Researcher: How does a binder grip a site where small, greasy helix side chains sit beside charged ones and the backbone of a strand? The target is a DUF6616 family protein from Alphaproteobacteria, possibly one domain of it.

Target sequence: MSLAFIELYNPKPSWSALSRSAQEEFMKAVTGHVEGAVAAGVEILAFGTNEASTSRRSPYEYFCVYRLPHADLAREFENLIQASGWYDYFEQTNLCGKSVGVAEHFHSHISR

Starting nanobody: EVQLVESGGGLVQAGGSLRLSCVASGISISGGVLAWYRQPPGNERDWVATITRYGTYYADSVKGRFTVSRDNAKNTLYLQMNSLEPEDTATYYCWDLYEQIWGQGTLVTVSS

A model of the two together, with the target as the first chain:
Amino acid sequence: MSLAFIELYNPKPSWSALSRSAQEEFMKAVTGHVEGAVAAGVEILAFGTNEASTSRRSPYEYFCVYRLPHADLAREFENLIQASGWYDYFEQTNLCGKSVGVAEHFHSHISR
Amino acid sequence: EVQLVESGGGLVQAGGSLRLSCVASGISISGGVLAWYRQPPGNERDWVATITRYGTYYADSVKGRFTVSRDNAKNTLYLQMNSLEPEDTATYYCWDLYEQIWGQGTLVTVSS
């Protein structure tokens, strides 16, 4: 049973306060974590920047969208993000949930 | 232009073997992070195996039966599939982390 995991985030002032070399070192470590996630079966669906002209636009500038192969990995993934120090530098909100098909998804709305 | 092209799929009887190839062009696979995924008919894409510079990693459903490897001289990723079961029927894709590109896929059908 796969899950979608979505990160929406903005840099904090603490990120801008780092030297260029400290930023580079931190992002090298983050890249290593992404490599480990892929080795555990995480699928990257999209990384990107939120379009300025998008209707009903989220206030977050960046997004990462993943598909996780099973629910146990979601907790490990969340723990890894926390332990990496990411939240010291980025204001983030997450979404995580079971990925379902079109028919099942919209049918679930009808019974309410 | 960066491309991944899978081949080696076909019809095989349960218990049989196949070797899939993924030829890369425009990038070197040496030291890279590459993965095999599969999409069973009418289902979501599932992770199969990943190769990194540190080793190889497998989904529980294929451990002991499938082996991922690479030939740097031919710039080719392989998936050796043994003891095939009808549940292995899917379109198999290779994927590269750094370019975030997919191949076109190769169909494997395992008959009972």
């Amino acid at each position: 049973m796969s899950l979608a995991f979505i990160e929406l985030y903005n840099p904090k002032p603490s990120w801008s306060a780092l030297s260029r070399s400290a930023q580079e070192e931190f992002m090298k470590a983050v890249t290593g974590h992404v490599e480990g996630a892929v080795a555990a079966g995480v699928e990257i669906l999209a990384f990107g920047t939120n379009e300025a002209s998008t209707s009903r636009r989220s206030p977050y500038e960046y997004f990462c969208v993943y598909r996780l192969p099973h629910a146990d990995l979601a907790r490990e993934f969340e723990n890894l993000i926390q332990a990496s120090g990411w939240y010291d530098y980025f204001e983030q909100t997450n979404l995580c949930g079971k990925s379902v098909g079109v028919a099942e998804h919209f049918h679930s709305h009808i019974s309410r | 232009e960066v491309q991944l092209v899978e081949s080696g799929g076909g019809l095989v009887q349960a218990g049989g073997s196949l070797r899939l190839s993924c030829v890369a062009s425009g990038i070197s696979i040496s030291g890279g992070v590459l993965a095999w995924y599969r999409q069973p008919p009418g289902n979501e894409r599932d992770w199969v195996a990943t190769i990194t510079r540190y080793g190889t990693y497998y989904a529980d459903s294929v451990k002991g039966r499938f082996t991922v490897s690479r030939d740097n001289a031919k710039n080719t990723l392989y998936l050796q599939m043994n003891s095939l079961e009808p549940e292995d029927t899917a379109t198999y894709y290779c994927w590269d982390l750094y370019e975030q590109i997919w191949g076109q896929g190769t169909l494997v059908t395992v008959s009972s």

Modeller: It has to cover the nonpolar patches while giving buried polar groups partners. All structures and changes in binding here are predictions, not measurements. Numbering is sequential along each chain, not an antibody scheme.

Initially, the binder's CDR loops meet the target helix at Thr31, Glu35, Val38 and Ala39, while framework Glu44 and Arg45 form salt bridges with target Arg67 and Glu43. Each candidate changes the binder's parent sequence, meaning the best design so far.

Researcher: Does binding rise after Arg53 to Lys and Tyr57 to His?

Modeller: No, it is predicted to fall. In CDR2, Arg53 has no lasting contact, while Tyr57 rests on target Ala39. Histidine offers a smaller ring, but the candidate has no reliable pose to show its effect.

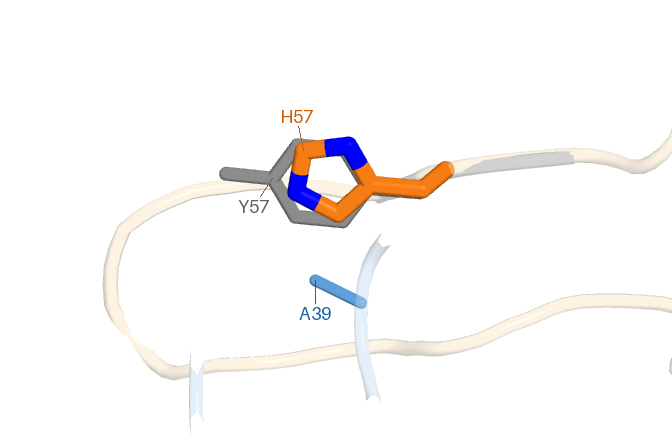
Tyr57 to His overlaid on the parent pose near target Ala39, with old side chains gray, new ones orange and target residues blue. These views use one predicted model apiece and draw its polar contacts as dashes; some don't hold up in repeat predictions, and the text doesn't count them.

Researcher: Characterise the outcome of Tyr57 to Trp with Gln100 to Ile.

Modeller: Impaired predicted binding. Tryptophan enlarges the ring over Ala39, and isoleucine removes a CDR3 amide that grazes target Ile44 and Phe47. With placement uncertain, neither can be singled out.

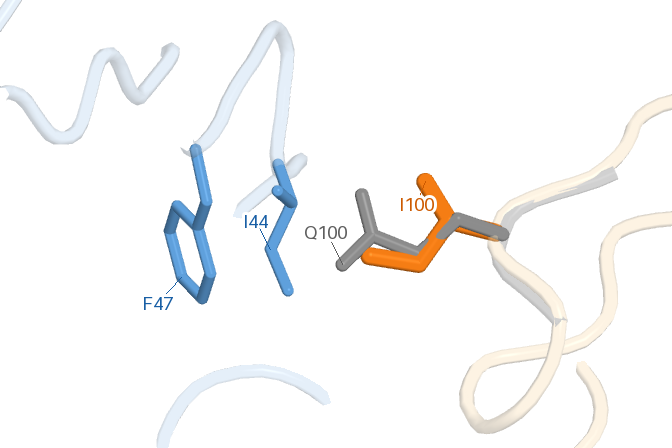
Gln100 to Ile overlaid on the parent pose, near target Ile44 and Phe47.

Researcher: If the parent sequence acquires Tyr57 to Ala and Leu97 to Met, which way does binding move?

Modeller: Downward, most likely. CDR3 Leu97 lies against target Glu35, and methionine stays nonpolar. Alanine strips away the ring covering Ala39, a possible cost, though the new contacts are unresolved.

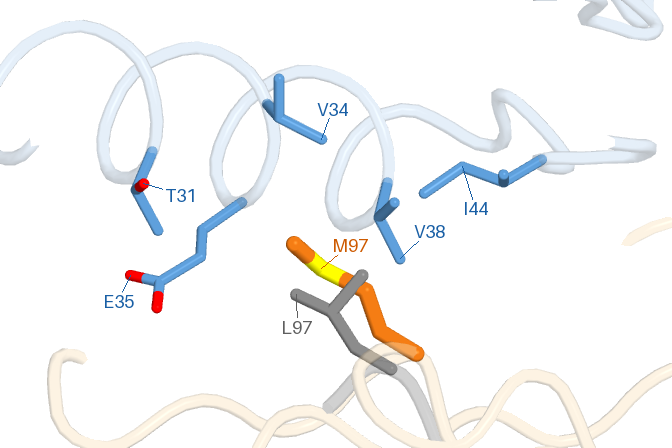
Leu97 to Met among target Thr31, Val34, Glu35, Val38 and Ile44.

Researcher: Is binding better after Thr50 to Phe and Tyr98 to Trp, or not?

Modeller: It's predicted to be worse. CDR2 Thr50 hydrogen-bonds to the target's Val38 backbone. CDR3 Tyr98 leans on target Thr31 and hydrogen-bonds to Glu35. Both replacements are bulkier and may crowd the helix, but no dependable pose confirms that.

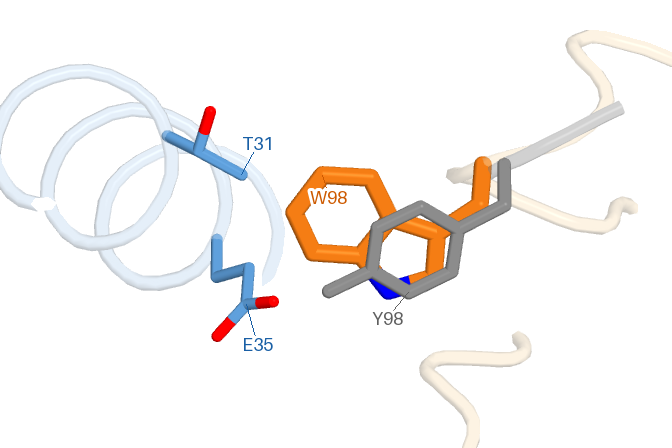
Tyr98 to Trp overlaid on the parent pose, near target Thr31 and Glu35.

Researcher: Suppose Val33 to His and Tyr98 to Val are introduced. What happens?

Modeller: Binding would probably weaken. CDR1 Val33 touches target Glu35, and histidine is larger and more polar. Valine at 98 cannot supply tyrosine's side-chain hydrogen bond. The resulting arrangement is uncertain.

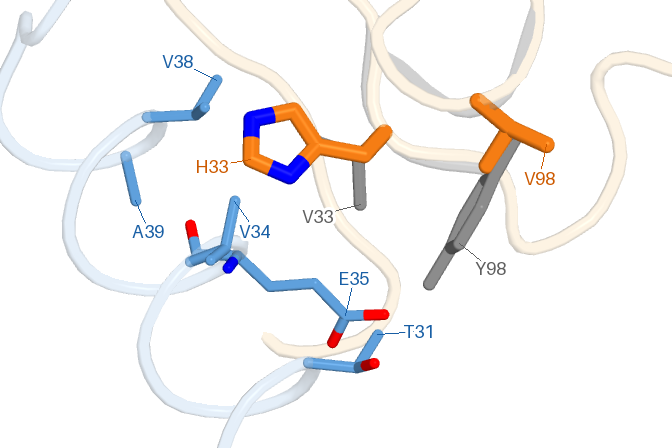
Val33 to His and Tyr98 to Val overlaid on the parent pose, near target Thr31, Glu35 and Val38.

Researcher: Do Val33 to Tyr, Leu97 to Phe and Gln100 to Arg impair binding?

Modeller: Yes, in the prediction. Rings replace two aliphatic side chains touching target Glu35, and a charge arrives near Ile44. Crowding is plausible, although the complex is too uncertain to tell.

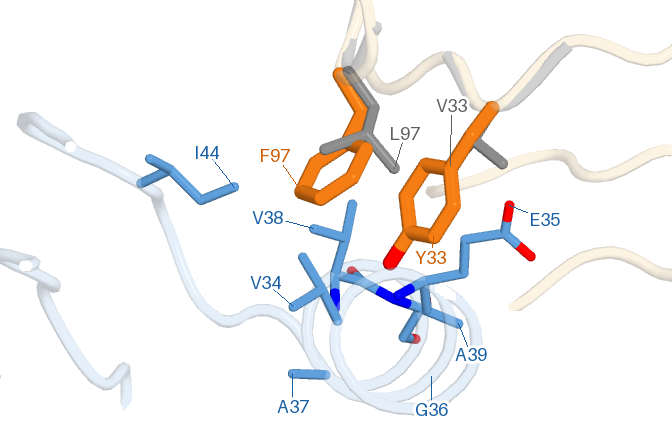
Leu97 to Phe and Val33 to Tyr overlaid on the parent pose, near target Val34, Glu35 and Val38.

Researcher: Does binding rise after Thr52 to Ser and Tyr98 to Phe?

Modeller: No, it is expected to fall, and no clear pose emerges. CDR2 Thr52 only brushes target Ala39. Phenylalanine keeps the ring at 98 but lacks the hydroxyl, so losing the bond to Glu35 may matter.

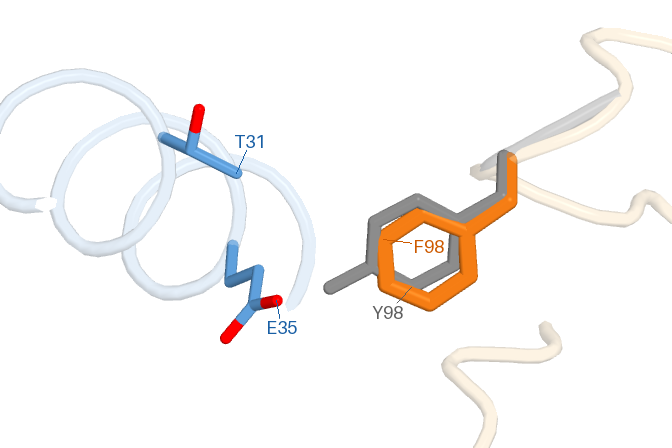
Tyr98 to Phe overlaid on the parent pose, near target Thr31 and Glu35.

Researcher: How would you characterise Tyr54 to Ile with Glu99 to His?

Modeller: Impaired binding, as modelled. Neither CDR2 Tyr54 nor CDR3 Glu99 holds a steady contact, and the candidate cannot be placed reliably. Contacts don't explain this loss.

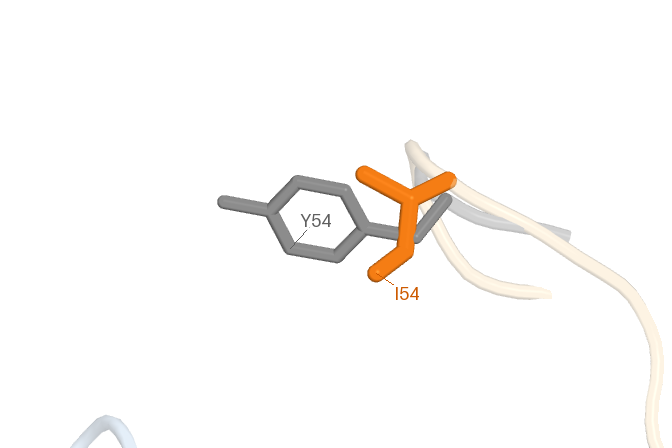
Tyr54 to Ile overlaid on the parent pose, with no target residue close enough to draw.

Researcher: With Tyr57 to Glu and Tyr98 to Phe, where does binding go?

Modeller: Most likely down. An acid replaces the ring on nonpolar Ala39, and the hydroxyl serving target Glu35 disappears again. Either could hurt, and the docking remains doubtful.

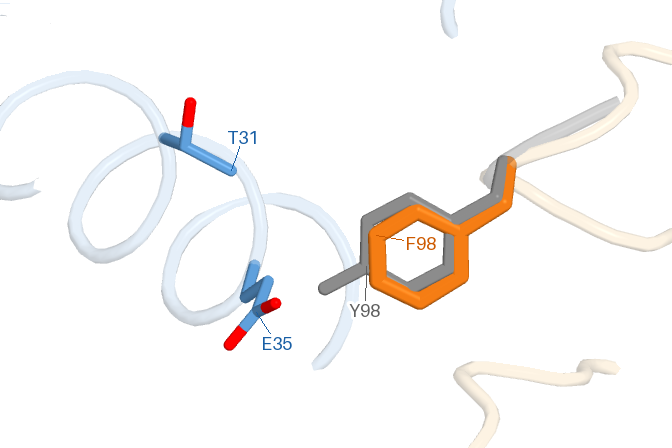
Tyr98 to Phe overlaid on the parent pose, beside target Thr31 and Glu35.

Researcher: Is binding better after Gly32 to Ser and Glu99 to His?

Modeller: No, it is computed to be worse, with no settled pose. Like Glu99, CDR1 Gly32 has no regular target partner. Both candidates carrying His99 lose, but neither isolates it.

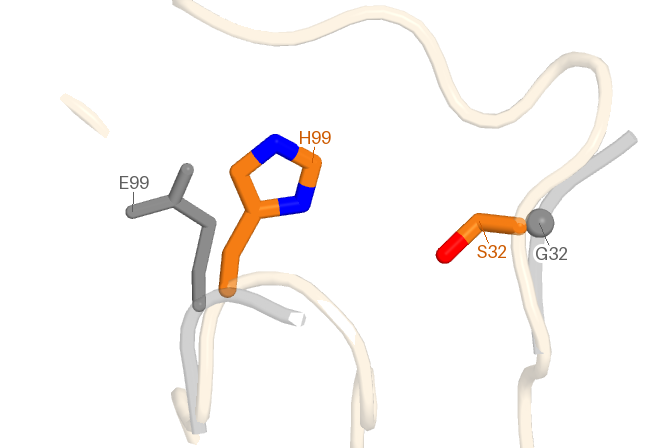
Gly32 to Ser and Glu99 to His overlaid on the parent pose, with no target residue close enough to draw.

Researcher: Suppose we introduce Tyr57 to Arg and Tyr98 to Lys.

Modeller: Binding would probably weaken. Lysine could in principle pair with target Glu35, but no trustworthy pose supports that. Flexible cations may poorly replace the rings on Ala39 and Thr31.

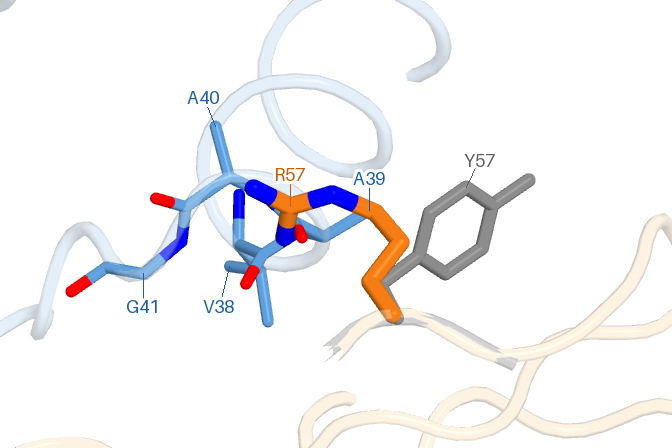
Tyr57 to Arg overlaid on the parent pose, near target Val38, Ala39, Ala40 and Gly41.

Researcher: Do Arg53 to Lys and Leu97 to Met impair binding?

Modeller: No, they greatly improve predicted binding. Where Leu97 meets only Glu35, Met97 also reaches target Val34 and Val38. Its longer, flexible chain seems to suit this nonpolar helix face. Lys53, like the arginine, makes no steady contact, and framework Trp102 loses its contact with target Glu43.

Both changes appear earlier in losing candidates that also replace Tyr57, so context matters, and neither is tested alone. Both enter the parent sequence.

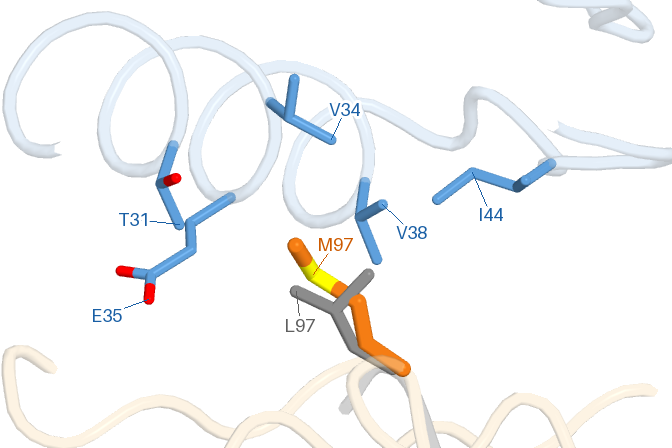
Leu97 to Met among target Thr31, Val34, Glu35, Val38 and Ile44.

Researcher: Does binding rise after Thr50 to Ser, Tyr57 to Val and Tyr98 to Phe?

Modeller: No, the prediction falls steeply. Side chains touching target Val38 and Ala39 shrink, and the hydroxyl for Glu35 goes. Without a credible pose, their shares of the loss are unknown.

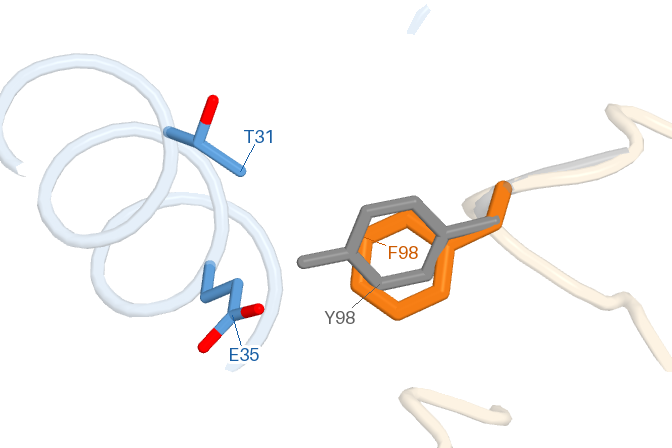
Tyr98 to Phe overlaid on the parent pose, next to target Thr31 and Glu35.

Researcher: Characterise Thr50 to Leu with Tyr57 to Lys.

Modeller: Severely impaired predicted binding. Leucine adds bulk where threonine meets the target's Val38 backbone, and lysine replaces the ring on Ala39 with a charged chain. Poor fit is only an inference, since placement is unreliable.

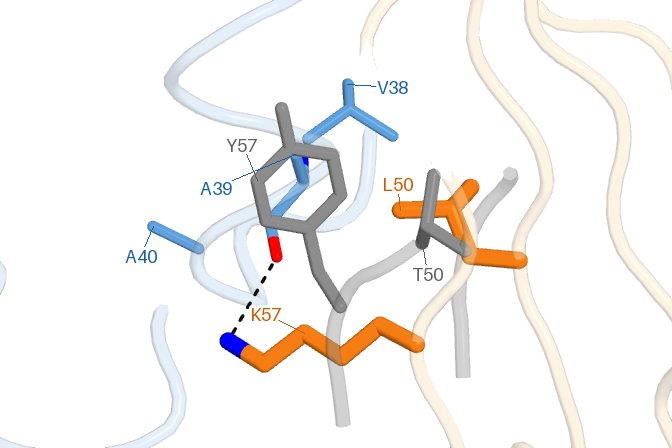
Thr50 to Leu and Tyr57 to Lys near target Val38, Ala39 and Ala40.

Researcher: If the parent sequence acquires Thr50 to Ala and Tyr54 to Lys, which way does binding move?

Modeller: Upward, most likely. Ala50 gives up threonine's hydrogen bond and only skims target Val38 and Ala39. However, framework Trp47 now bonds to the Val38 backbone, and binder Val33 gains contact with Val38. The smaller residue may let its neighbours settle in. Position 54 stays without a steady contact, though it could contribute indirectly. Both changes are kept.

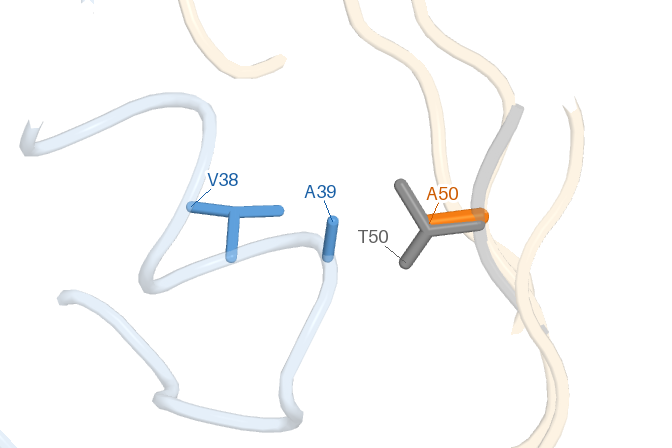
Thr50 to Ala beside target Val38 and Ala39.

Researcher: Is binding better after Gly32 to Ser, Tyr57 to His and Gln100 to Tyr?

Modeller: Better, yes, by prediction. Gln100 scarcely reaches target Ile44, whereas Tyr100 packs against it and hydrogen-bonds to the backbone of Ile44 and Leu45. A ring with a polar tip plausibly suits this strand. His57 keeps the Ala39 contact, Ser32 has no steady partner, and binder Val33 loses its contact with Val38. The credit cannot be divided, and all three are carried forward.

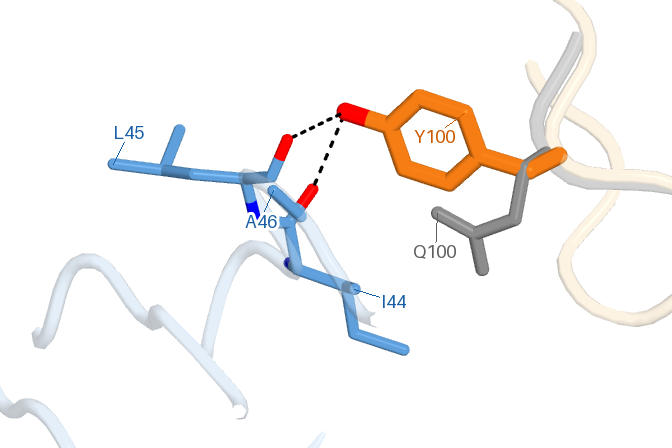
Gln100 to Tyr beside target Ile44, Leu45 and Ala46.

Researcher: Suppose Ala50 to Lys, Met97 to Phe and Tyr98 to Arg are introduced.

Modeller: Binding would probably weaken sharply, and no firm pose remains. A long cation replaces the small residue by target Val38, a rigid ring replaces methionine on Val34 and Glu35, and the tyrosine bonded to Glu35 goes. Any could be responsible.

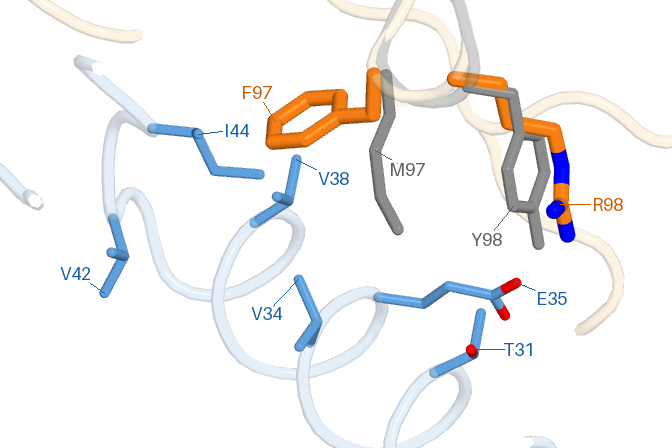
Met97 to Phe and Tyr98 to Arg overlaid on the parent pose, near target Thr31, Val34, Glu35 and Val38.

Researcher: Which design is best overall?

Modeller: The one carrying Ser32, Ala50, Lys53, Lys54, His57, Met97 and Tyr100. It is predicted to bind far better than the start, with a confidently modelled interface.

Final sequence: EVQLVESGGGLVQAGGSLRLSCVASGISISGSVLAWYRQPPGNERDWVAAITKKGTHYADSVKGRFTVSRDNAKNTLYLQMNSLEPEDTATYYCWDMYEYIWGQGTLVTVSS

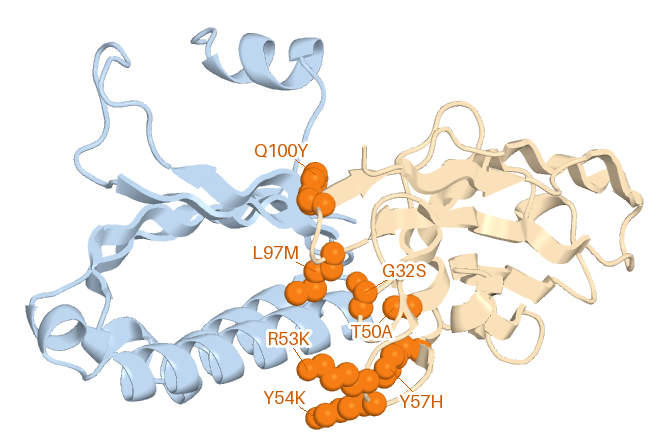
The final complex, with the target pale blue, the binder pale orange and side chains differing from the start as orange spheres.

Researcher: What does this target want from a binder?

Modeller: Along the helix, the predictions favor flexible, nonpolar Met97 on target Val34 and Glu35, compact Val33 beside Glu35, and Tyr98 covering Thr31 while bonding to Glu35. They favor a small Ala50, with Trp47 bonding to the Val38 backbone, and a modest ring, histidine or tyrosine, at 57 over Ala39.

At the strands, they favor Tyr100 against target Ile44 and the neighbouring backbone. Binder Trp95 on Val38 and Ile44, Tyr37 on Glu43, and the salt bridges from Glu44 and Arg45 also carry the interface, though none is varied.

The predictions disfavor candidates that replace Tyr98, add bulk at 33 or 50, put phenylalanine at 97 or histidine at 99, or place a charge at 57. Because changes always come in groups, these warnings apply most firmly to the combinations tried.